The target was a DUF3313 domain-containing protein from Labrys: MTSGHVGRRGFLAIGAGLLLTGCATSYADNPAIPVIRRVQVSGSGNLWLQRMPPYLQRNLVRQLGSRYQPGAKGGATLSVALTDISFPVDSDGGLISIDSVDTLDGRVTLLSSSGGVIKSFPLFATTSSVDAAPEVPDPTPRRYDWLASSYAHWLLSKLV

The starting design was an 84-residue minibinder: QKKFNKNQPKRNNEDFILMMYKNIEEIREFKAENDPGDEDAKRKIRKSARRLLRLLKKQAKQVEDPEFFEDFDDIEEQLLYLAQ

Structure prediction before any mutation:
């Protein structure tokens, strides 16, 4: 489709069409998203939930673009509490497929500078797995990053 | 600004729906490639379909736009059949 090539400058300004979320700046200047001074992500329980937060925080900051202004007076806090994650690699569980589905679940809370809740909602995101191999027990950094990118995209779409 | 906002939630649901249909098609292809009496193949099909049903149920709680309800109902119907 849209090859993106018409606006070579627009393509480069928003990243490469090489990534489906490569237009990572699609929400970056959207005034419907409040200025965010702080992004907080937490996860506890299993190891996957403990390891996901840095990936999600990084992806949220990247996708917020100009809406993320650390320390800005009056800025909001975007808080995400992760509650469940799945990286299926279990060949005993069903059909092995390159289209396996990874999932991430959590609760998103947007807080005003005074600590009041502006918005709060559960969020469940899915994506096709990357680097899913039955013989590899631990998800790769790329697999975490891909799921985190999808979750951040869904999350920002809910803030507009 | 409002056009931008309205389009983003729909795209997320469309992407989910396409992914579910792609996985359903994979299950159907596996079923077609195996003997109808193969109990191991049947177990894998049921387990995969049930997993997809759980995903569908979770995503359905987030769907507010009625234009997607028919697709979600259709996906559920197909998965229930496969999960028998």
């Amino acid at each position: 489709m849209t090859s993106g090539h018409v606006g070579r400058r627009g393509f480069l300004a928003i990243g490469a069409g090489l990534l489906l979320t490569g237009c990572a700046t699609s929400y970056a200047d959207n005034p419907a998203i409040p200025v965010i001074r702080r992004v907080q992500v937490s996860g506890s329980g299993n190891l996957w939930l403990q390891r996901m937060p840095p990936y999600l925080q990084r992806n949220l900051v990247r996708q917020l673009g100009s809406r993320y202004q650390p320390g800005a007076k009056g800025g909001a806090t975007l808080s995400v509490a992760l509650t469940d994650i799945s990286f299926p690699v279990d060949s005993d569980g069903g059909l092995i497929s390159i289209d396996s589905v990874d999932t991430l679940d959590g609760r998103v809370t947007l807080l005003s500078s005074s600590g009041g809740v502006i918005k709060s909602f559960p969020l469940f995101a899915t994506t096709s797995s990357v680097d899913a191999a039955p013989e590899v027990p631990d998800p790769t950094p790329r697999r975490y990053d891909w799921l985190a990118s999808s979750y951040a995209h869904w999350l920002l779409s809910k803030l507009v | 600004q409002k056009k931008f906002n309205k389009n983003q939630p729909k795209r997320n649901n469309e992407d989910f729906i396409l992914m579910m249909y792609k996985n359903i098609e994979e299950i159907r292809e596996f079923k077609a490639e195996n003997d109808p009496g193969d109990e191991d193949a049947k177990r894998k099909i049921r387990k995969s379909a049930r997993r997809l049903l759980r995903l569908l149920k979770k995503q359905a709680k987030q769907v507010e736009d009625p234009e997607f309800f028919e697709d979600f109902d259709d996906i559920e119907e197909q998965l229930l059949y496969l999960a028998q």

Two binder helices covered a site formed by target strand residues V101, D105, F124, T126 and T127, the helix bearing W154, and a loop running through L95 and D99. All structures and binding outcomes here came from computation rather than experiment. Each mutant was compared with the parent, the best design up to that point.

## Mutant 1

Q8Y/K58Y ranked worse than the starting design. Q8 had hydrogen-bonded to target Y27, while K58 had formed a salt bridge with target D105 and lain against F124. Tyrosine cannot supply that charge, but the mutant could not be placed reliably, so the cause remained uncertain.

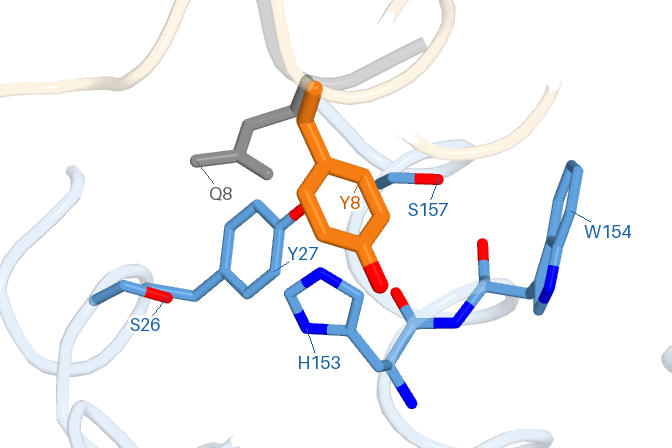
Q8Y overlaid on the parent's pose near target Y27 and W154, with the old side chain gray, the new one orange and target residues blue. Dashes in these pictures mark polar contacts in a single prediction; some don't hold up in repeat predictions, and the text doesn't count them.

## Mutant 2

F4R/R51S/E64Q was also predicted to bind worse, and gave no dependable pose. F4 had made no lasting contact, R51 had grazed target P88, and E64 had grazed target K158. Such light contacts did not explain the loss.

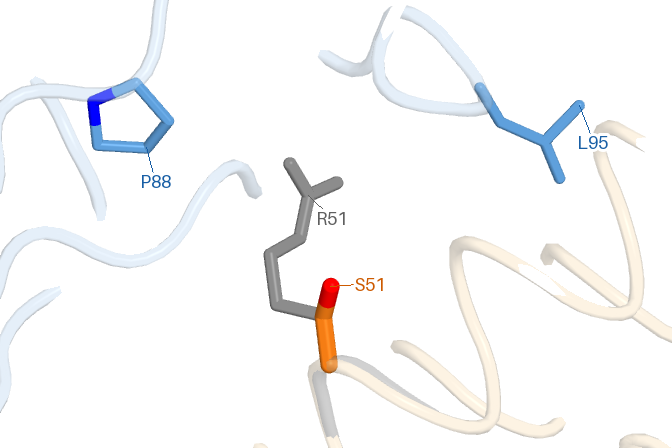
R51S on the parent's pose, beside target P88 and L95.

## Mutant 3

R11S/N12D/D15R/S48A ranked far better and became the parent. In a shifted pose, R15 hydrogen-bonded to target T127 and the T126 backbone, where the shorter aspartate had held nothing. D12 kept target W154 and exchanged a hydrogen bond to S157 for one to H153. A48 gave up a bond to the target L95 backbone and packed against I98, while S11 only brushed target C23. Arginine's reach plausibly helped, though no substitution was tested alone.

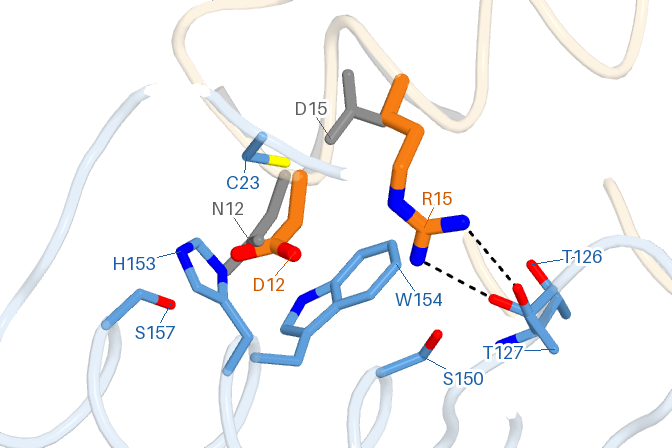
N12D and D15R near target T126, T127, H153 and W154, with the old binder overlaid on the new pose.

## Mutant 4

With S11I/R15D, predicted binding was far worse, and no convincing complex emerged. S11 had made little contact, so the likelier cause was D15, which cannot donate hydrogen bonds to target T126 and T127 as arginine had.

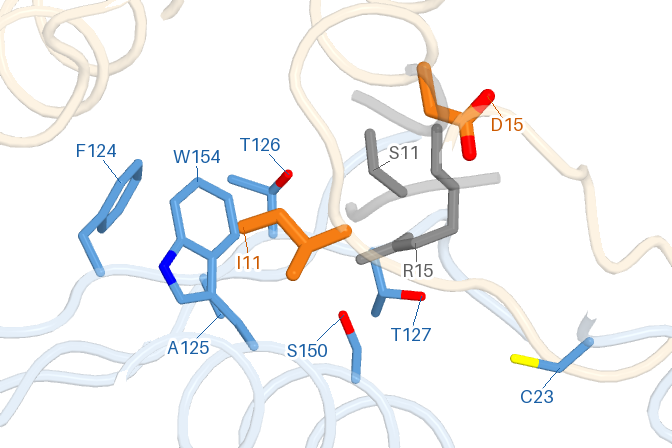
R15D and S11I with target C23, T126 and T127.

## Mutant 5

F30M/K44T ranked about the same and was not kept. M30 rested on target L95 as the phenylalanine had. T44 largely withdrew from target D92, and binder R43 lost its salt bridge to that residue, suggesting that this edge of the interface tolerated some loosening.

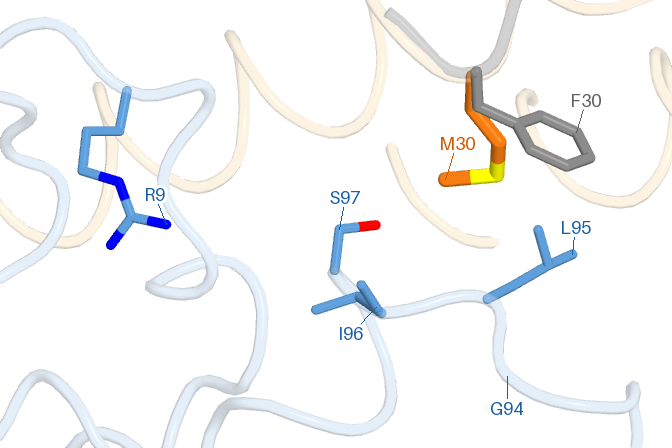
F30M beside target L95 and I96.

## Mutant 6

E33K/A48V/K58S ranked far worse, leaving the binding mode unresolved. E33 had no steady partner. Branched valine may have crowded target I98 where alanine had fitted, and serine could not replace the K58 salt bridge to target D105. Either could have mattered.

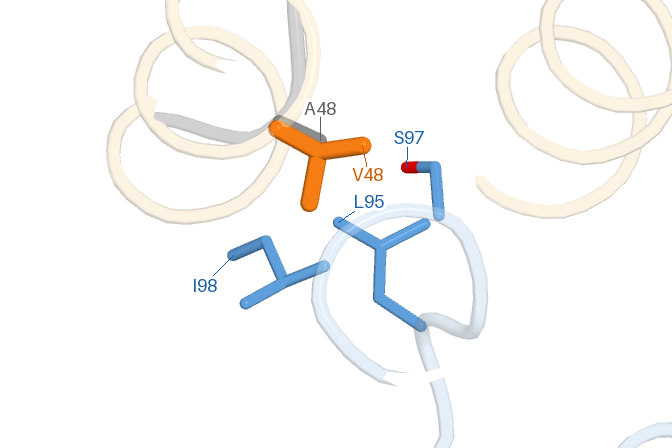
A48V on the parent's pose, near target L95, S97 and I98.

## Mutant 7

The P9I/D12N mutant was predicted to bind far worse. Position 9 lost its backbone hydrogen bond to target A24. N12 still reached target H153 and W154, but the binder moved, and its R15 let go of target G22, C23 and the T126 backbone. The damage thus appeared to spread beyond the substituted positions.

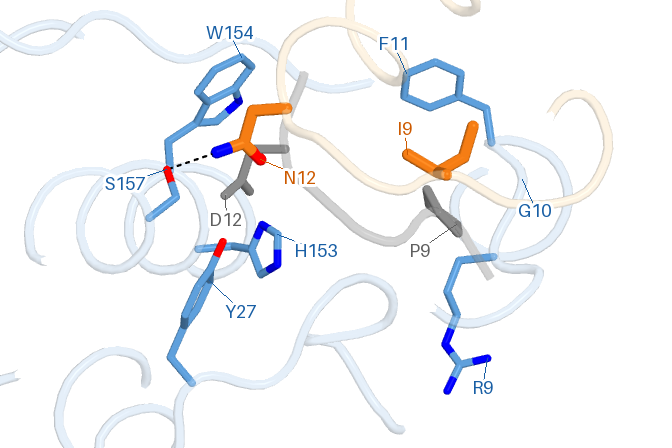
D12N and P9I with target Y27, H153, W154 and S157.

## Mutant 8

N7R/Q62W ranked far worse and yielded no trustworthy pose. N7 had only skimmed target T21, whereas Q62 had packed against target L123 and F124 and hydrogen-bonded to the F124 backbone. A bulky indole probably suited that strand less well than a slender amide.

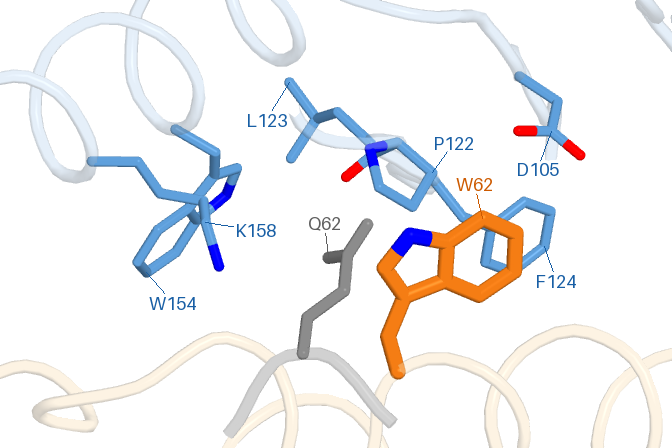
Q62W among target P122, L123, F124 and K158.

## Mutant 9

D12N/R15E/M19F/K22E produced a far worse ranking. As the pose shifted, N12 lost target H153, and E15 bonded to target W154 in place of T126 and T127. F19 lost the packing that methionine had made against target V101 and T127, while position 22 stayed peripheral. Much of the first helix's hold on the strands was gone.

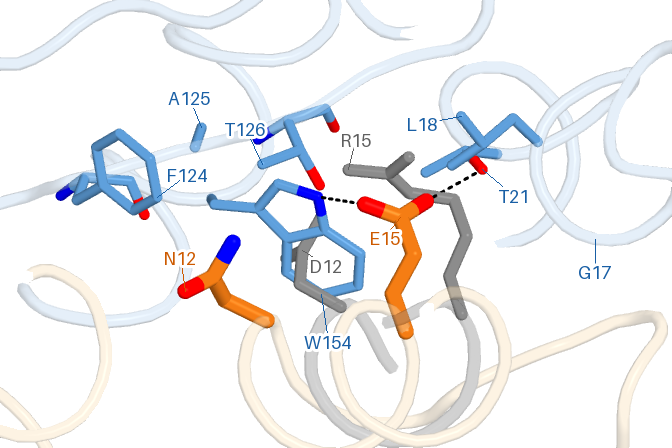
R15E and D12N with target F124, T126 and W154.

## Mutant 10

F16W/N23H/E26Q/K44E was predicted to bind far worse and could not be positioned with confidence. In the parent, F16 had sat against target T126 and W154, N23 had bonded to target S100, and E26 had grazed target I96. Tryptophan may have been too large, and E44 may have repelled target D92, which the lysine had contacted.

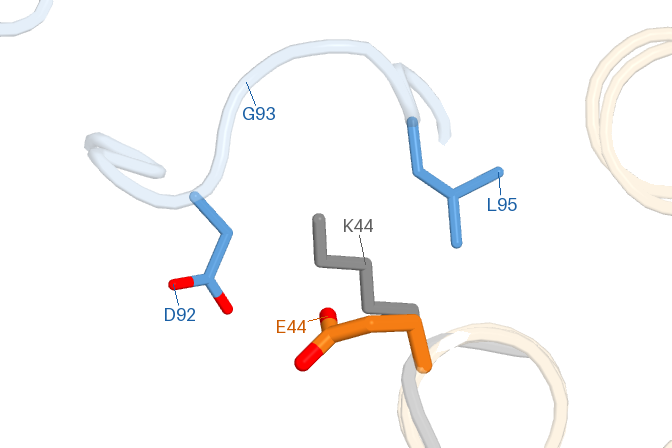
K44E on the parent's pose, near target D92 and L95.

## Mutant 11

P9S/F16N ranked far worse. S9 lost the backbone bond to target A24, and N16 replaced aromatic packing against target T126 and W154 with a hydrogen bond to T126. The binder shifted, and new contacts from its F4 and N5 to target V160 evidently did not compensate.

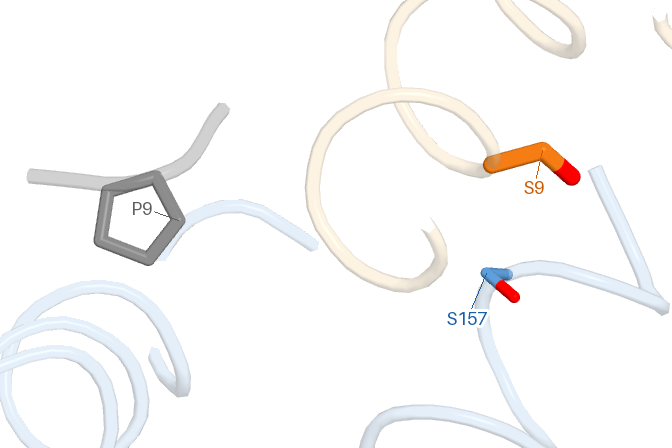
P9S near target S157, with the old binder overlaid on the new pose.

## Mutant 12

Predicted binding was worse for K22M/E26R/I27K/L52T. None of the four original residues had more than a glancing contact, and T52 actually gained packing against target V101. The pose moved, however, breaking the bonds from the binder's P9 and K10 backbone to target A24 and T25, so the cost may have been indirect.

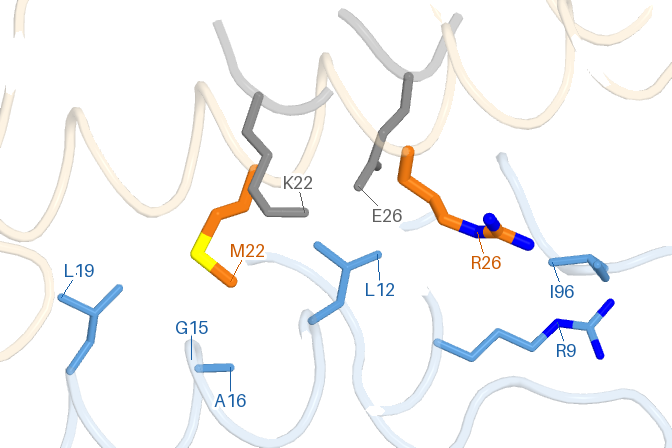
E26R and K22M with target G15, A16 and I96.

## Mutant 13

F30I/L55I/E64D ranked better and was carried forward. L55 had packed only against target V101, but I55 also covered T103 and F124, suggesting that its branched shape fitted the strand surface better. I30 left target L95, which binder K44 picked up, and position 64 stayed uninvolved. Binder R15 also gained a hydrogen bond to target S150, so the benefit could not be assigned to one change.

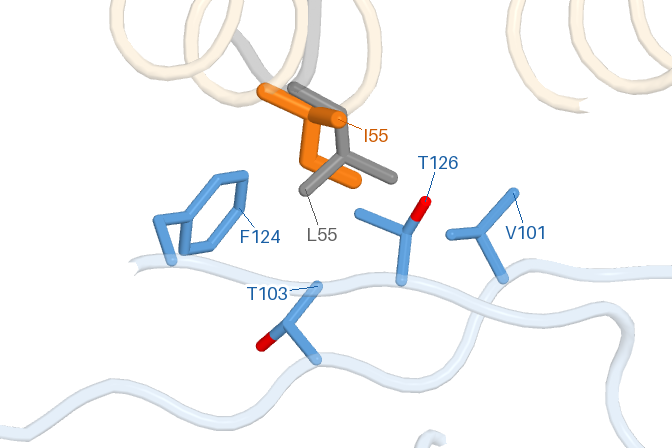
L55I with target V101, T103, F124 and T126.

## Mutant 14

A41P/Q59M was predicted to bind better and became the next parent. Q59 had lain against target W154, and M59 reached both W154 and F124. A flexible, nonpolar methionine suits such aromatic neighbors. Position 41 had no steady contact before or after, though an effect of proline on the binder's own helix could not be excluded.

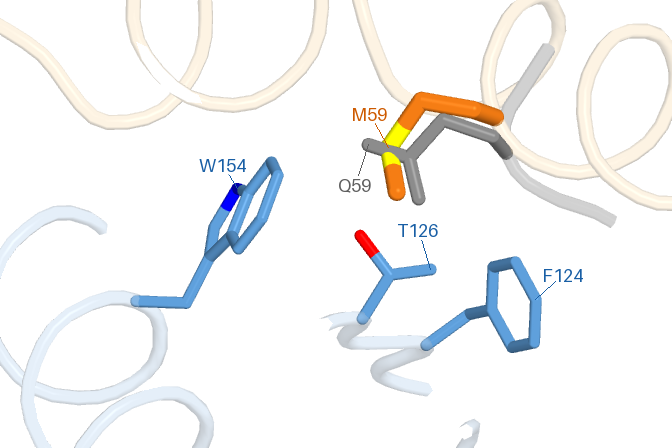
Q59M with target F124, T126 and W154.

## Mutant 15

N7Y/A48S/M59Q/Q62N ranked far worse. Q59 kept only faint contact with target F124 and W154, and the shorter N62 lost the hydrogen bond to the target F124 backbone. S48 retained target I98 but not D99, and Y7 found no partner. The pose shifted too, consistent with a weakened hold around the target's aromatic pair.

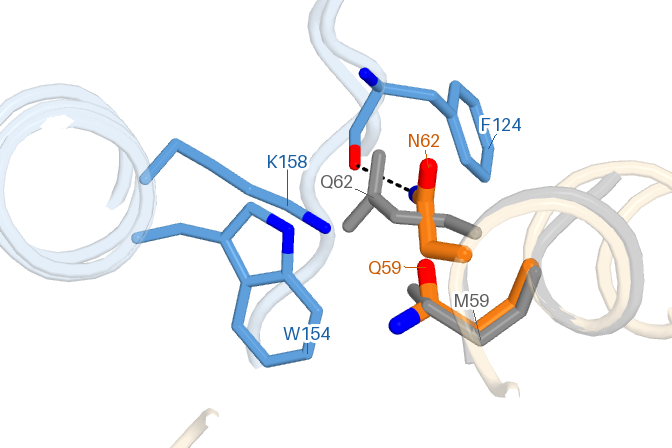
Q62N and M59Q near target F124, W154 and K158, with the old binder overlaid on the new pose.

## Mutant 16

E29Q/K44R left the ranking essentially unchanged, and the parent stayed. R44 preserved the salt bridge to target D92 while trading packing against L95 for I96, so either basic side chain seemed adequate. Position 29 remained off the interface.

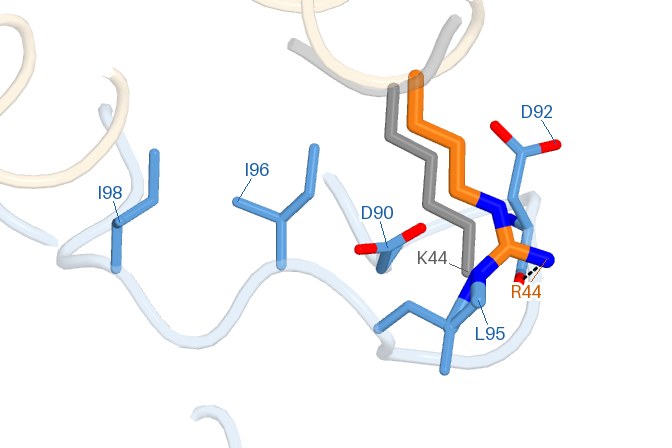
K44R with target D92, L95 and I96.

## Mutant 17

I45M/L52R was predicted to bind far worse. M45 lost a slight contact with target I98, and R52 swapped leucine's packing against target V101 for a bond to the D99 backbone. Binder R43, A48 and R51 all lost contacts along the target loop, suggesting that a long, charged side chain fitted poorly at this nonpolar spot.

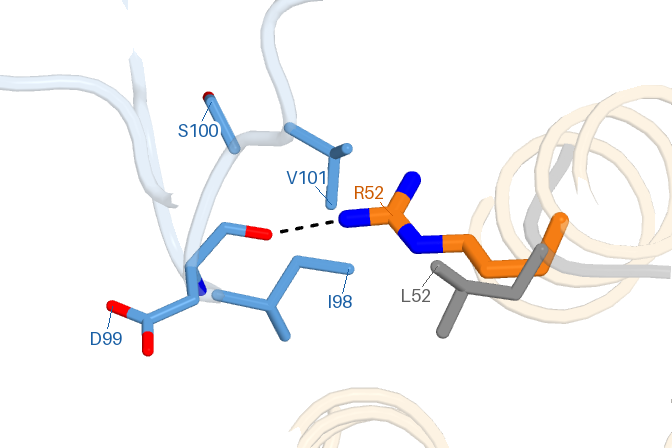
L52R with target I98, D99 and V101.

## Mutant 18

F16S/R51N ranked far worse, with no reliable bound arrangement. F16 had packed against target T126 and W154. R51 had formed a salt bridge with target D99, leaned on P88, and hydrogen-bonded to S86 and the V101 backbone. The smaller, neutral replacements probably removed an anchor from each helix.

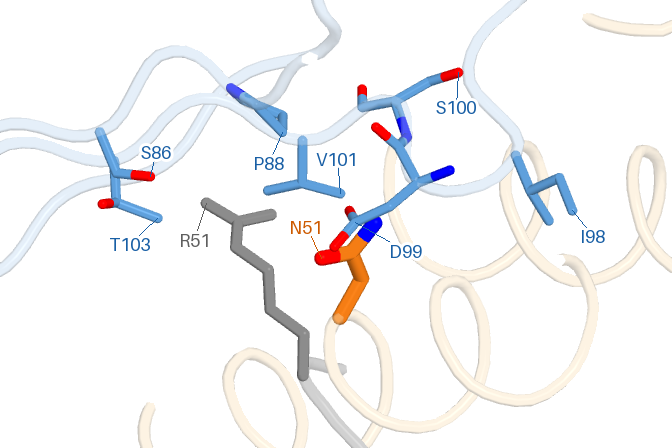
R51N on the parent's pose, among target S86, P88, D99 and V101.

## The resulting design

Mutant 14 was the best overall, ranking far better than the start, with a confidently predicted interface. It carried R11S/N12D/D15R/F30I/A41P/S48A/L55I/Q59M/E64D.

Its sequence was: QKKFNKNQPKSDNERFILMMYKNIEEIREIKAENDPGDEDPKRKIRKAARRLLRILKKMAKQVDDPEFFEDFDDIEEQLLYLAQ

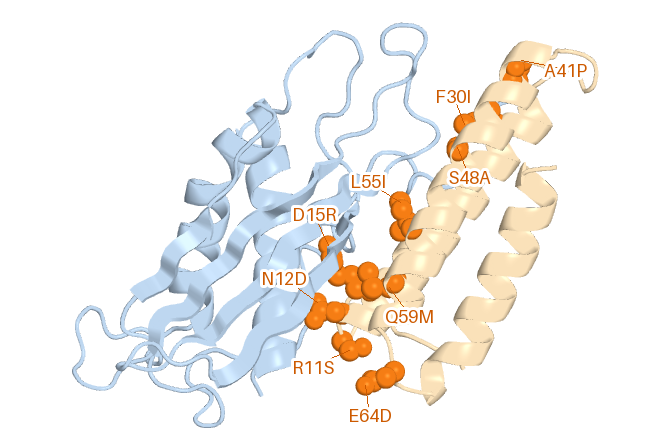
The final complex, with the target pale blue, the binder pale orange and side chains that differ from the start as orange spheres.

Because substitutions came in groups, the preference at any one position remained an inference. The predictions favored a nonpolar center, with binder F16, M19, L52, I55 and M59 covering target V101, F124, T126 and W154, and a small alanine at 48 against target I98.

Around that center, they favored polar side chains of the right length and charge: aspartate at 12 for target H153, arginine at 15 for target T126, T127 and S150, arginine at 51 for target D99, lysine at 58 for target D105, and glutamine at 62 for the target F124 backbone. Proline at 9 accompanied backbone bonding to target A24 and T25. Positions 30 and 44 were more forgiving.

The predictions disfavored mutants that placed acids at 15 or 44, enlarged 48, put polar residues at 16 or 52, or replaced P9, D12, R51, K58 or Q62.